Designing a minibinder against a Leviviricetes coat protein

This site on a Leviviricetes coat protein poses a problem of mixed chemistry. A strand offers backbone hydrogen bonds, while the surrounding surface interleaves hydrophobic side chains with polar and charged ones. A binder has to cover the former without burying the latter unpaired.

Target sequence: MSLAASLTLKNEAASNRTFVETIVQPNGRTRLDSATSLQTPTKLVISHSTSGTGDGLVDRHLIQATRVELDSNGVPFTTIVNLTIAVPRKSTSNTTVYDLVSFIKDLIDTGGVKSADLDAILLGQS

Starting design, an 88-residue minibinder: DDTYSVDESVTLTFKYDGKTYTNDMEVILVFAASELNNSKYPILPWDKELDGVEFKGSLSVKDGNVIVTVRDDDGKVLATKSLPAKKN

The two are predicted to dock like this:
Amino acid sequence: MSLAASLTLKNEAASNRTFVETIVQPNGRTRLDSATSLQTPTKLVISHSTSGTGDGLVDRHLIQATRVELDSNGVPFTTIVNLTIAVPRKSTSNTTVYDLVSFIKDLIDTGGVKSADLDAILLGQS
Amino acid sequence: DDTYSVDESVTLTFKYDGKTYTNDMEVILVFAASELNNSKYPILPWDKELDGVEFKGSLSVKDGNVIVTVRDDDGKVLATKSLPAKKN
Repeated sequence: MSLAASLTLKNEAASNRTFVETIVQPNGRTRLDSATSLQTPTKLVISHSTSGTGDGLVDRHLIQATRVELDSNGVPFTTIVNLTIAVPRKSTSNTTVYDLVSFIKDLIDTGGVKSADLDAILLGQS
Repeated sequence: DDTYSVDESVTLTFKYDGKTYTNDMEVILVFAASELNNSKYPILPWDKELDGVEFKGSLSVKDGNVIVTVRDDDGKVLATKSLPAKKN
């Protein structure tokens, strides 16, 4: 079973955006927000890899959102947000991943909107 | 409005540092005729890891075609493939 070919996700304003697949590879998909253009796309990448050998094998998963915008001279610039999950193959349960993802979600999101801590992080606080 | 599409399976084979790599993908796009203008900058870039090595992929539009390009980290072109856009 795979993720749906199109994913409907809410932006910060709680509006639905539909991300349709546009680059499909054996180990990952790039999806494009259908409300954006090829020149200034919002896209979502979900991809997978494995690193290490033997007992040290690690499965890696990337969830990446990007947006390309144009400056006043028409030159593109990109904003990127990544979530990377690295799971040792020896792990016997997904519960650790659920817990770690929950901490990150709680840090950056308050009731479905950006948190004050996310604002502080964007100002360089830690 | 006239729209155009690409729905193509693509295999890119290229050499890097003495080794041969293969990148398989399906490219799926639907776009307006106004988006067929030659692009000045890469569109829809992606990273791709093959056998532990990172490559850079991107699309561009030229003369009614979608060009798939794979580059190394220095921006050197390793492979390209032209995909014709078909009117819907």

All structures and effects here come from comparing computer predictions of the interface, not from measurement.

At the start, the binder's second strand pairs with the target backbone, Glu26 with target Val24 and Ile28 with target Thr22. Binder Met25, Val27, Trp46 and Leu59 gather around target Ile23, while binder Phe31, Ile43 and Leu44 cover target Leu38. Each round makes changes to the binder that is the running best.

1. Glu26Thr with Ile28Leu leaves computed binding about the same. Both positions keep their backbone hydrogen bonds, which need no particular side chain. Leu28 and its neighbour Leu29 gain packing against target Thr22, while binder Met25 leaves target Gln25. The starting design remains the running best.

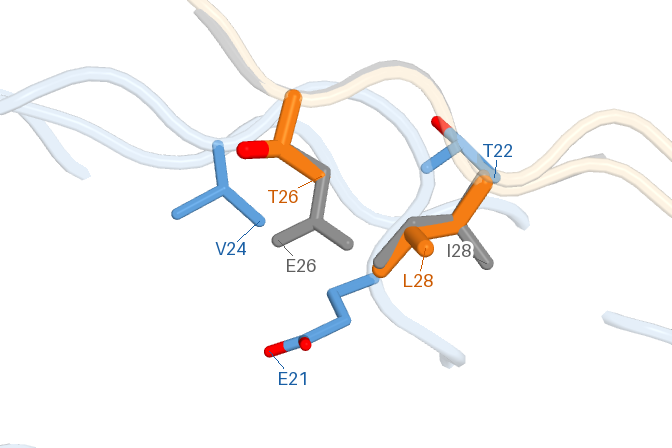
Ile28Leu and Glu26Thr beside target Glu21, Thr22 and Val24, with old side chains gray, new ones orange and target residues blue. Each close-up shows one of several predicted models, with close polar atoms joined by dashes; the text counts only contacts that most of the models share.

2. Glu26Ile and Glu49Asn make no appreciable difference to predicted binding and are not kept. Ile26 adds hydrophobic contact with target Val24, but the shorter Asn49 gives up the hydrogen bond to target Ser49. Gain and loss may cancel, or neither may matter much.

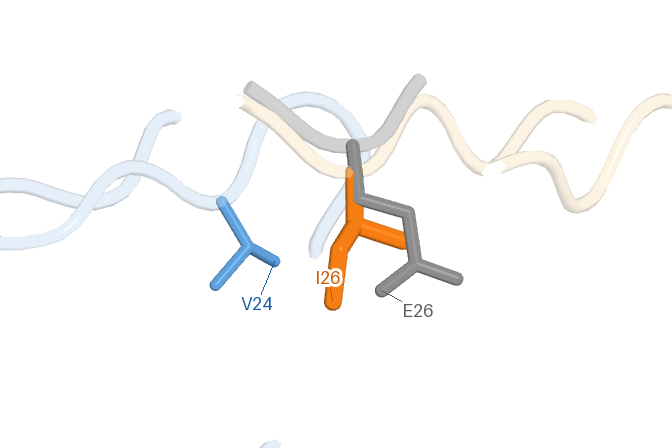
Glu26Ile beside target Val24.

3. Ile28Ser with Leu44Lys gives a far poorer predicted binder, with no reliable placement on the target. Ile28 lies against target Glu21 in the running best, and Leu44 against target Leu38 and Pro41. A small hydroxyl and a charged side chain probably replace that packing badly, though either could be responsible.

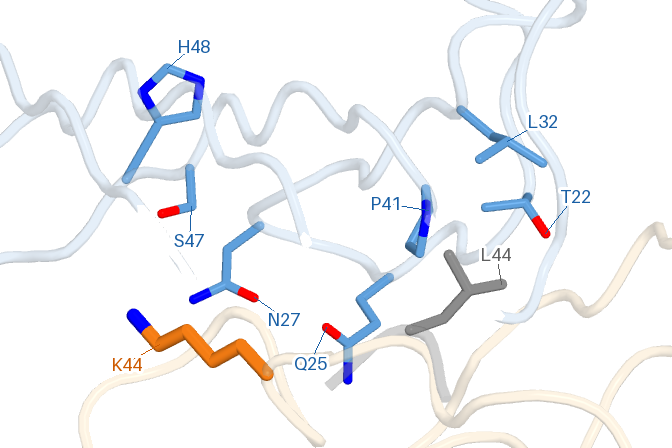
Leu44Lys laid onto the earlier pose, with target residues including Gln25, Pro41 and Ser47.

4. With Glu26Asn and Ile28Leu, computed binding holds roughly level, and the starting design stays. The strand pairing survives, and binder Leu28 and Leu29 again meet target Thr22. In this pose, position 26 appears to contribute mainly its backbone.

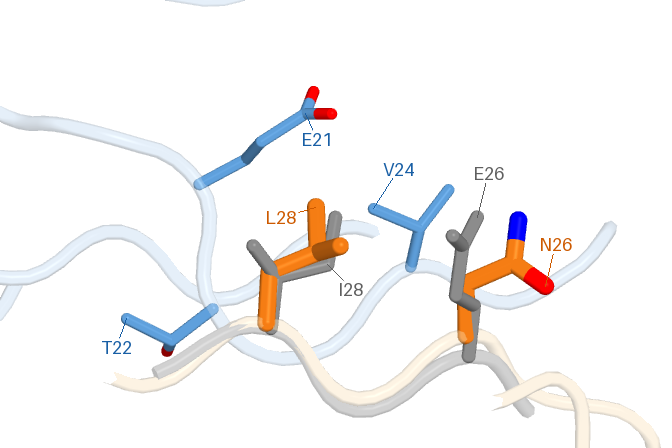
Ile28Leu and Glu26Asn with target Glu21, Thr22 and Val24.

5. Ile43Phe and Trp46Asn are predicted to boost binding greatly. Position 43 leaves target Leu38 and Gln39 and only grazes Gln25, while position 46 moves from target Ile23 to Pro26. The whole binder shifts: its Leu29 reaches target Thr22, its Leu36 covers target Leu38, and its Lys40 forms a backbone hydrogen bond to target Lys43. Losses include the bond from binder Asn23 to target Gln25. Removing the bulky indole may allow a better overall fit, but the two changes cannot be credited separately. Both enter the running best.

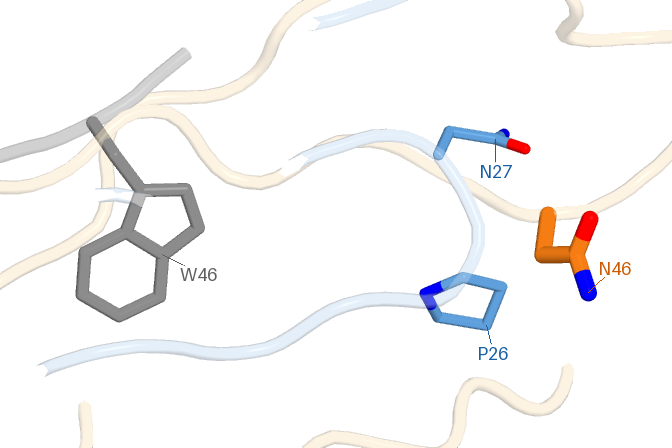
Trp46Asn near target Pro26 and Asn27, with the old binder laid onto the new pose.

6. Ile28Asn plus Phe43Asp sends computed binding sharply down, and no dependable pose emerges. Ile28 normally rests on target Glu21, whereas Phe43 has only marginal contact with target Gln25. Replacing both hydrophobic groups with polar ones could disturb the interface, the binder's own packing, or both.

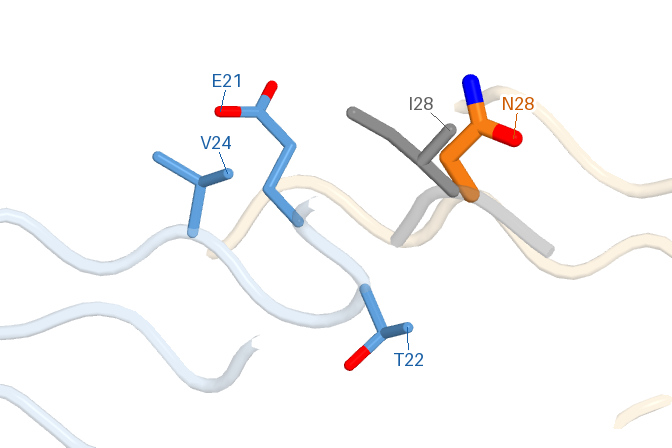
Ile28Asn on the earlier pose, with target Glu21, Thr22 and Val24.

7. Glu26Leu with Leu36Gln makes a much poorer predicted binder. Leu26 removes a negative charge near target Glu21 and packs against target Val24, both chemically reasonable. However, polar Gln36 loses target Leu38, the pose moves, and binder Asn46 comes off target Pro26. Any local benefit at position 26 seems to be outweighed.

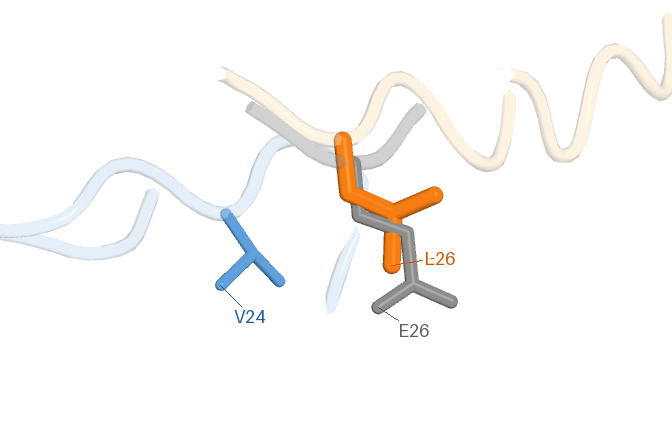
Glu26Leu next to target Val24.

8. Glu35Tyr and Asn46Tyr are predicted to diminish binding substantially. Tyr35 turns a glancing contact with target Gln39 into packing, and Tyr46 swaps target Pro26 for Ile23, the tryptophan's former partner. The binder shifts and recovers some starting contacts, but its Leu36 and Lys40 lose target Leu38 and Lys43. A large aromatic at 46 may favor the earlier arrangement, although Tyr35 could also contribute.

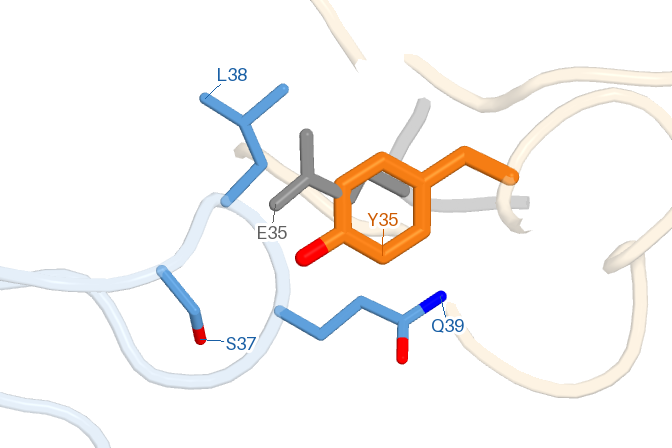
Glu35Tyr with target Ser37, Leu38 and Gln39.

9. After Met25Glu and Ser34Ala, computed binding drops steeply and the binder cannot be placed with confidence. In the running best, Met25 packs against target Gln25, where a carboxylate may be costly to bury. Ser34 bonds to target Gln39 through backbone, which alanine could in principle preserve, so suspicion leans toward Met25Glu.

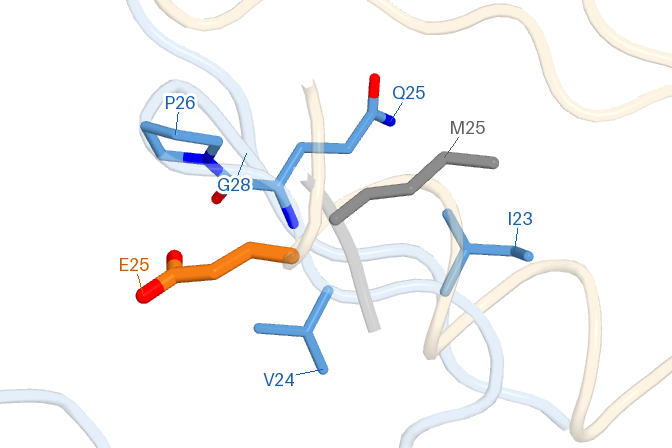
Met25Glu on the earlier pose, near target Ile23, Val24, Gln25 and Pro26.

10. Tyr41Phe with Leu59Arg yields a far poorer predicted binder whose pose is uncertain. Both original residues contact target Ile23 in the running best. Phenylalanine keeps the ring, whereas arginine brings charge to a hydrophobic contact and is the likelier cause, though the lost hydroxyl may matter too.

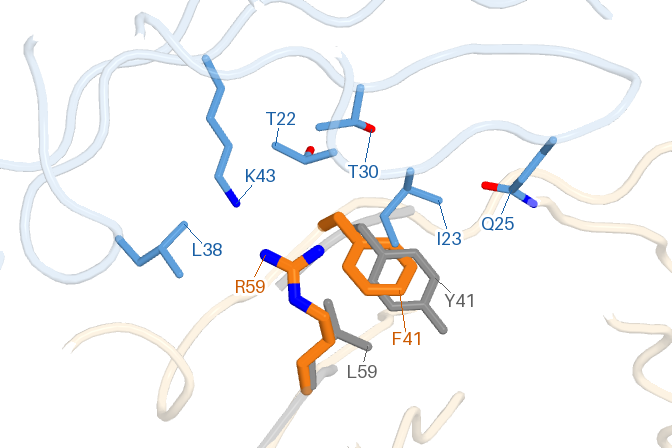
Tyr41Phe and Leu59Arg with target residues including Thr22, Ile23 and Leu38.

11. Leu36Gln and Pro42Ala take computed binding far down, leaving no trustworthy pose. Leu36 had covered target Leu38, while Pro42 had rested on target Val45 and made a backbone hydrogen bond to target Gln25. Both changes remove nonpolar surface, and losing the proline ring may also loosen the binder's third strand.

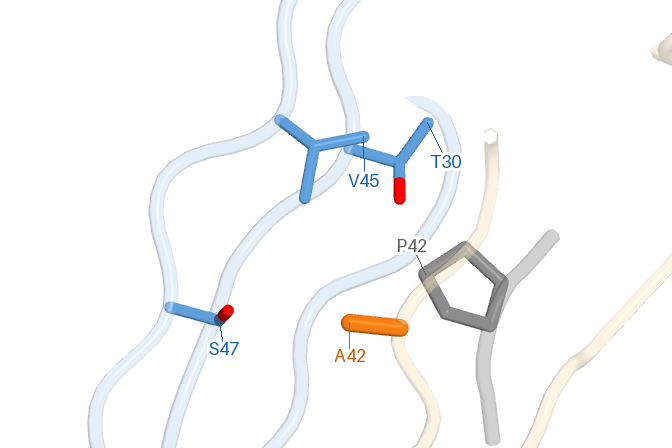
Pro42Ala with target Thr30, Val45 and Ser47.

12. Pro45Thr with Asn46Gln is predicted to diminish binding strongly. Position 45 trades its backbone bond to target Asn27 for a faint contact with target Lys43, and Gln46 leaves target Pro26 to hydrogen bond with Gln25. As the pose shifts, binder Lys40 loses target Lys43 and binder Tyr41 loses target Ile23. The shape of this loop seems to position the neighbouring strand.

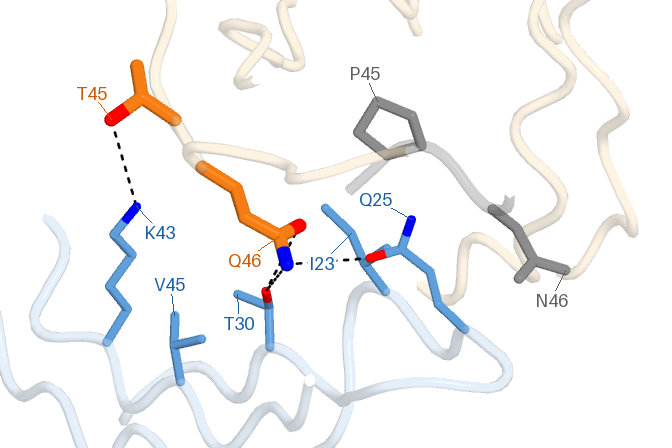
Asn46Gln and Pro45Thr near target Ile23, Gln25 and Lys43, with the old binder laid onto the new pose.

13. Leu36Ile and Phe43Leu produce a much poorer predicted binder. Ile36 merely brushes target Gln39 instead of covering Leu38, position 43 stays at the fringe of target Gln25, and binder Asn46 loses target Pro26. Both replacements are hydrophobic, so shape probably matters at one or both positions.

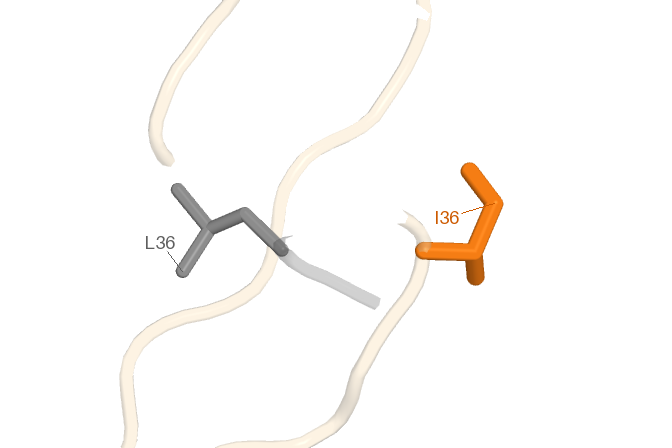
Leu36Ile with the old binder laid onto the new pose and no target residue close enough to draw.

14. With Glu49Asp and Val61Phe, computed binding goes up, and both changes join the running best. Neither position has steady contact with the target before or after, and binder Leu36 even loses its packing on target Leu38. The contacts do not explain this gain.

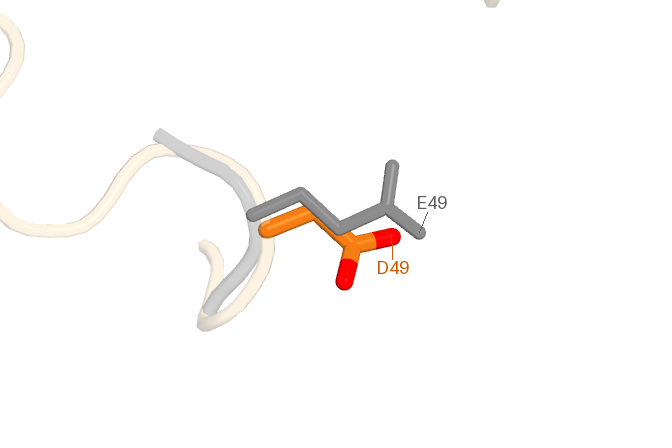
Glu49Asp, with no target residue near enough to show.

15. Glu26Thr and Ile28Leu, applied to this running best, are predicted to diminish binding greatly. Thr26 removes the like charge near target Glu21 and the strand pairing holds, but Leu28 no longer packs against Glu21. The binder shifts, its Tyr41 meets target Thr22 and Leu38, and its third strand loses hydrogen bonds to target Lys43 and Gln25. The same pair is neutral in round 1, so tolerance depends on the surrounding design.

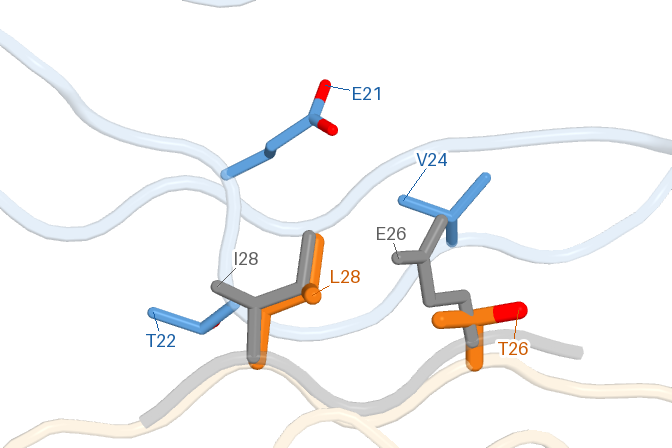
Ile28Leu and Glu26Thr alongside target Glu21, Thr22 and Val24.

16. Ile28Leu with Pro45Gln is a far poorer predicted binder. Leu28 keeps the isoleucine's contacts, while Gln45 bonds to target Gln25 in place of proline's backbone bond to target Asn27. Despite gains elsewhere, binder Ser34 and Ser39 lose their bonds to target Gln39 and Lys43. A more flexible loop is a plausible cause, but Leu28 cannot be excluded.

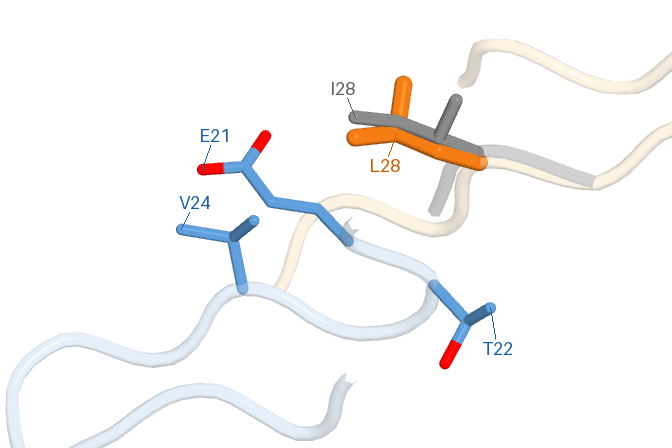
Ile28Leu with target Glu21, Thr22 and Val24.

17. Leu29Asn and Lys48Trp bring computed binding down heavily, with no convincing pose. Binder Leu29 bridges target Thr22 and Leu38 in the running best, a role that polar asparagine probably fills poorly. Lys48 only skims target Leu57, and what the bulky tryptophan does there is unresolved.

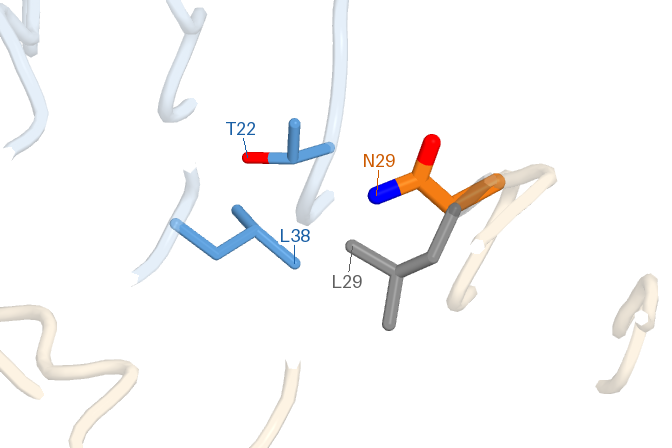
Leu29Asn with target Thr22 and Leu38.

The best design overall comes from round 14. It carries Ile43Phe, Trp46Asn, Glu49Asp and Val61Phe, has a confidently modelled interface, and is a far better predicted binder than the start.

Final sequence: DDTYSVDESVTLTFKYDGKTYTNDMEVILVFAASELNNSKYPFLPNDKDLDGVEFKGSLSFKDGNVIVTVRDDDGKVLATKSLPAKKN

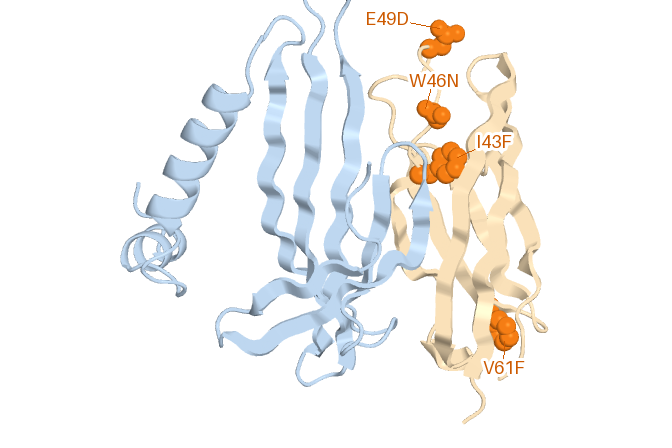
The final complex, with the target pale blue, the binder pale orange and side chains that differ from the start as orange spheres.

The predictions favor a binder that pairs positions 26 and 28 with the backbone of target Val24 and Thr22 and surrounds that pairing with largely nonpolar side chains. Binder Val27, Tyr41 and Leu59 cover target Ile23, Met25 lies on target Gln25, Ile28 on target Glu21 and Thr22, and Leu29 on target Thr22 and Leu38. They also favor hydrogen bonds, mostly through backbone, from binder Ser39 and Lys40 to target Lys43, from Pro42 and Leu44 to target Gln25, and from Pro45 to target Asn27. A compact Asn46 sits against target Pro26. Leu36, Phe43, Asp49 and Phe61 are worth keeping despite little direct contact.

Because the changes come in pairs, rules for single positions remain inferences. The predictions argue against polar or charged replacements at the hydrophobic contacts, a large aromatic at 46, and removal of Pro42 or Pro45. Even conservative swaps need rechecking once the pose has moved.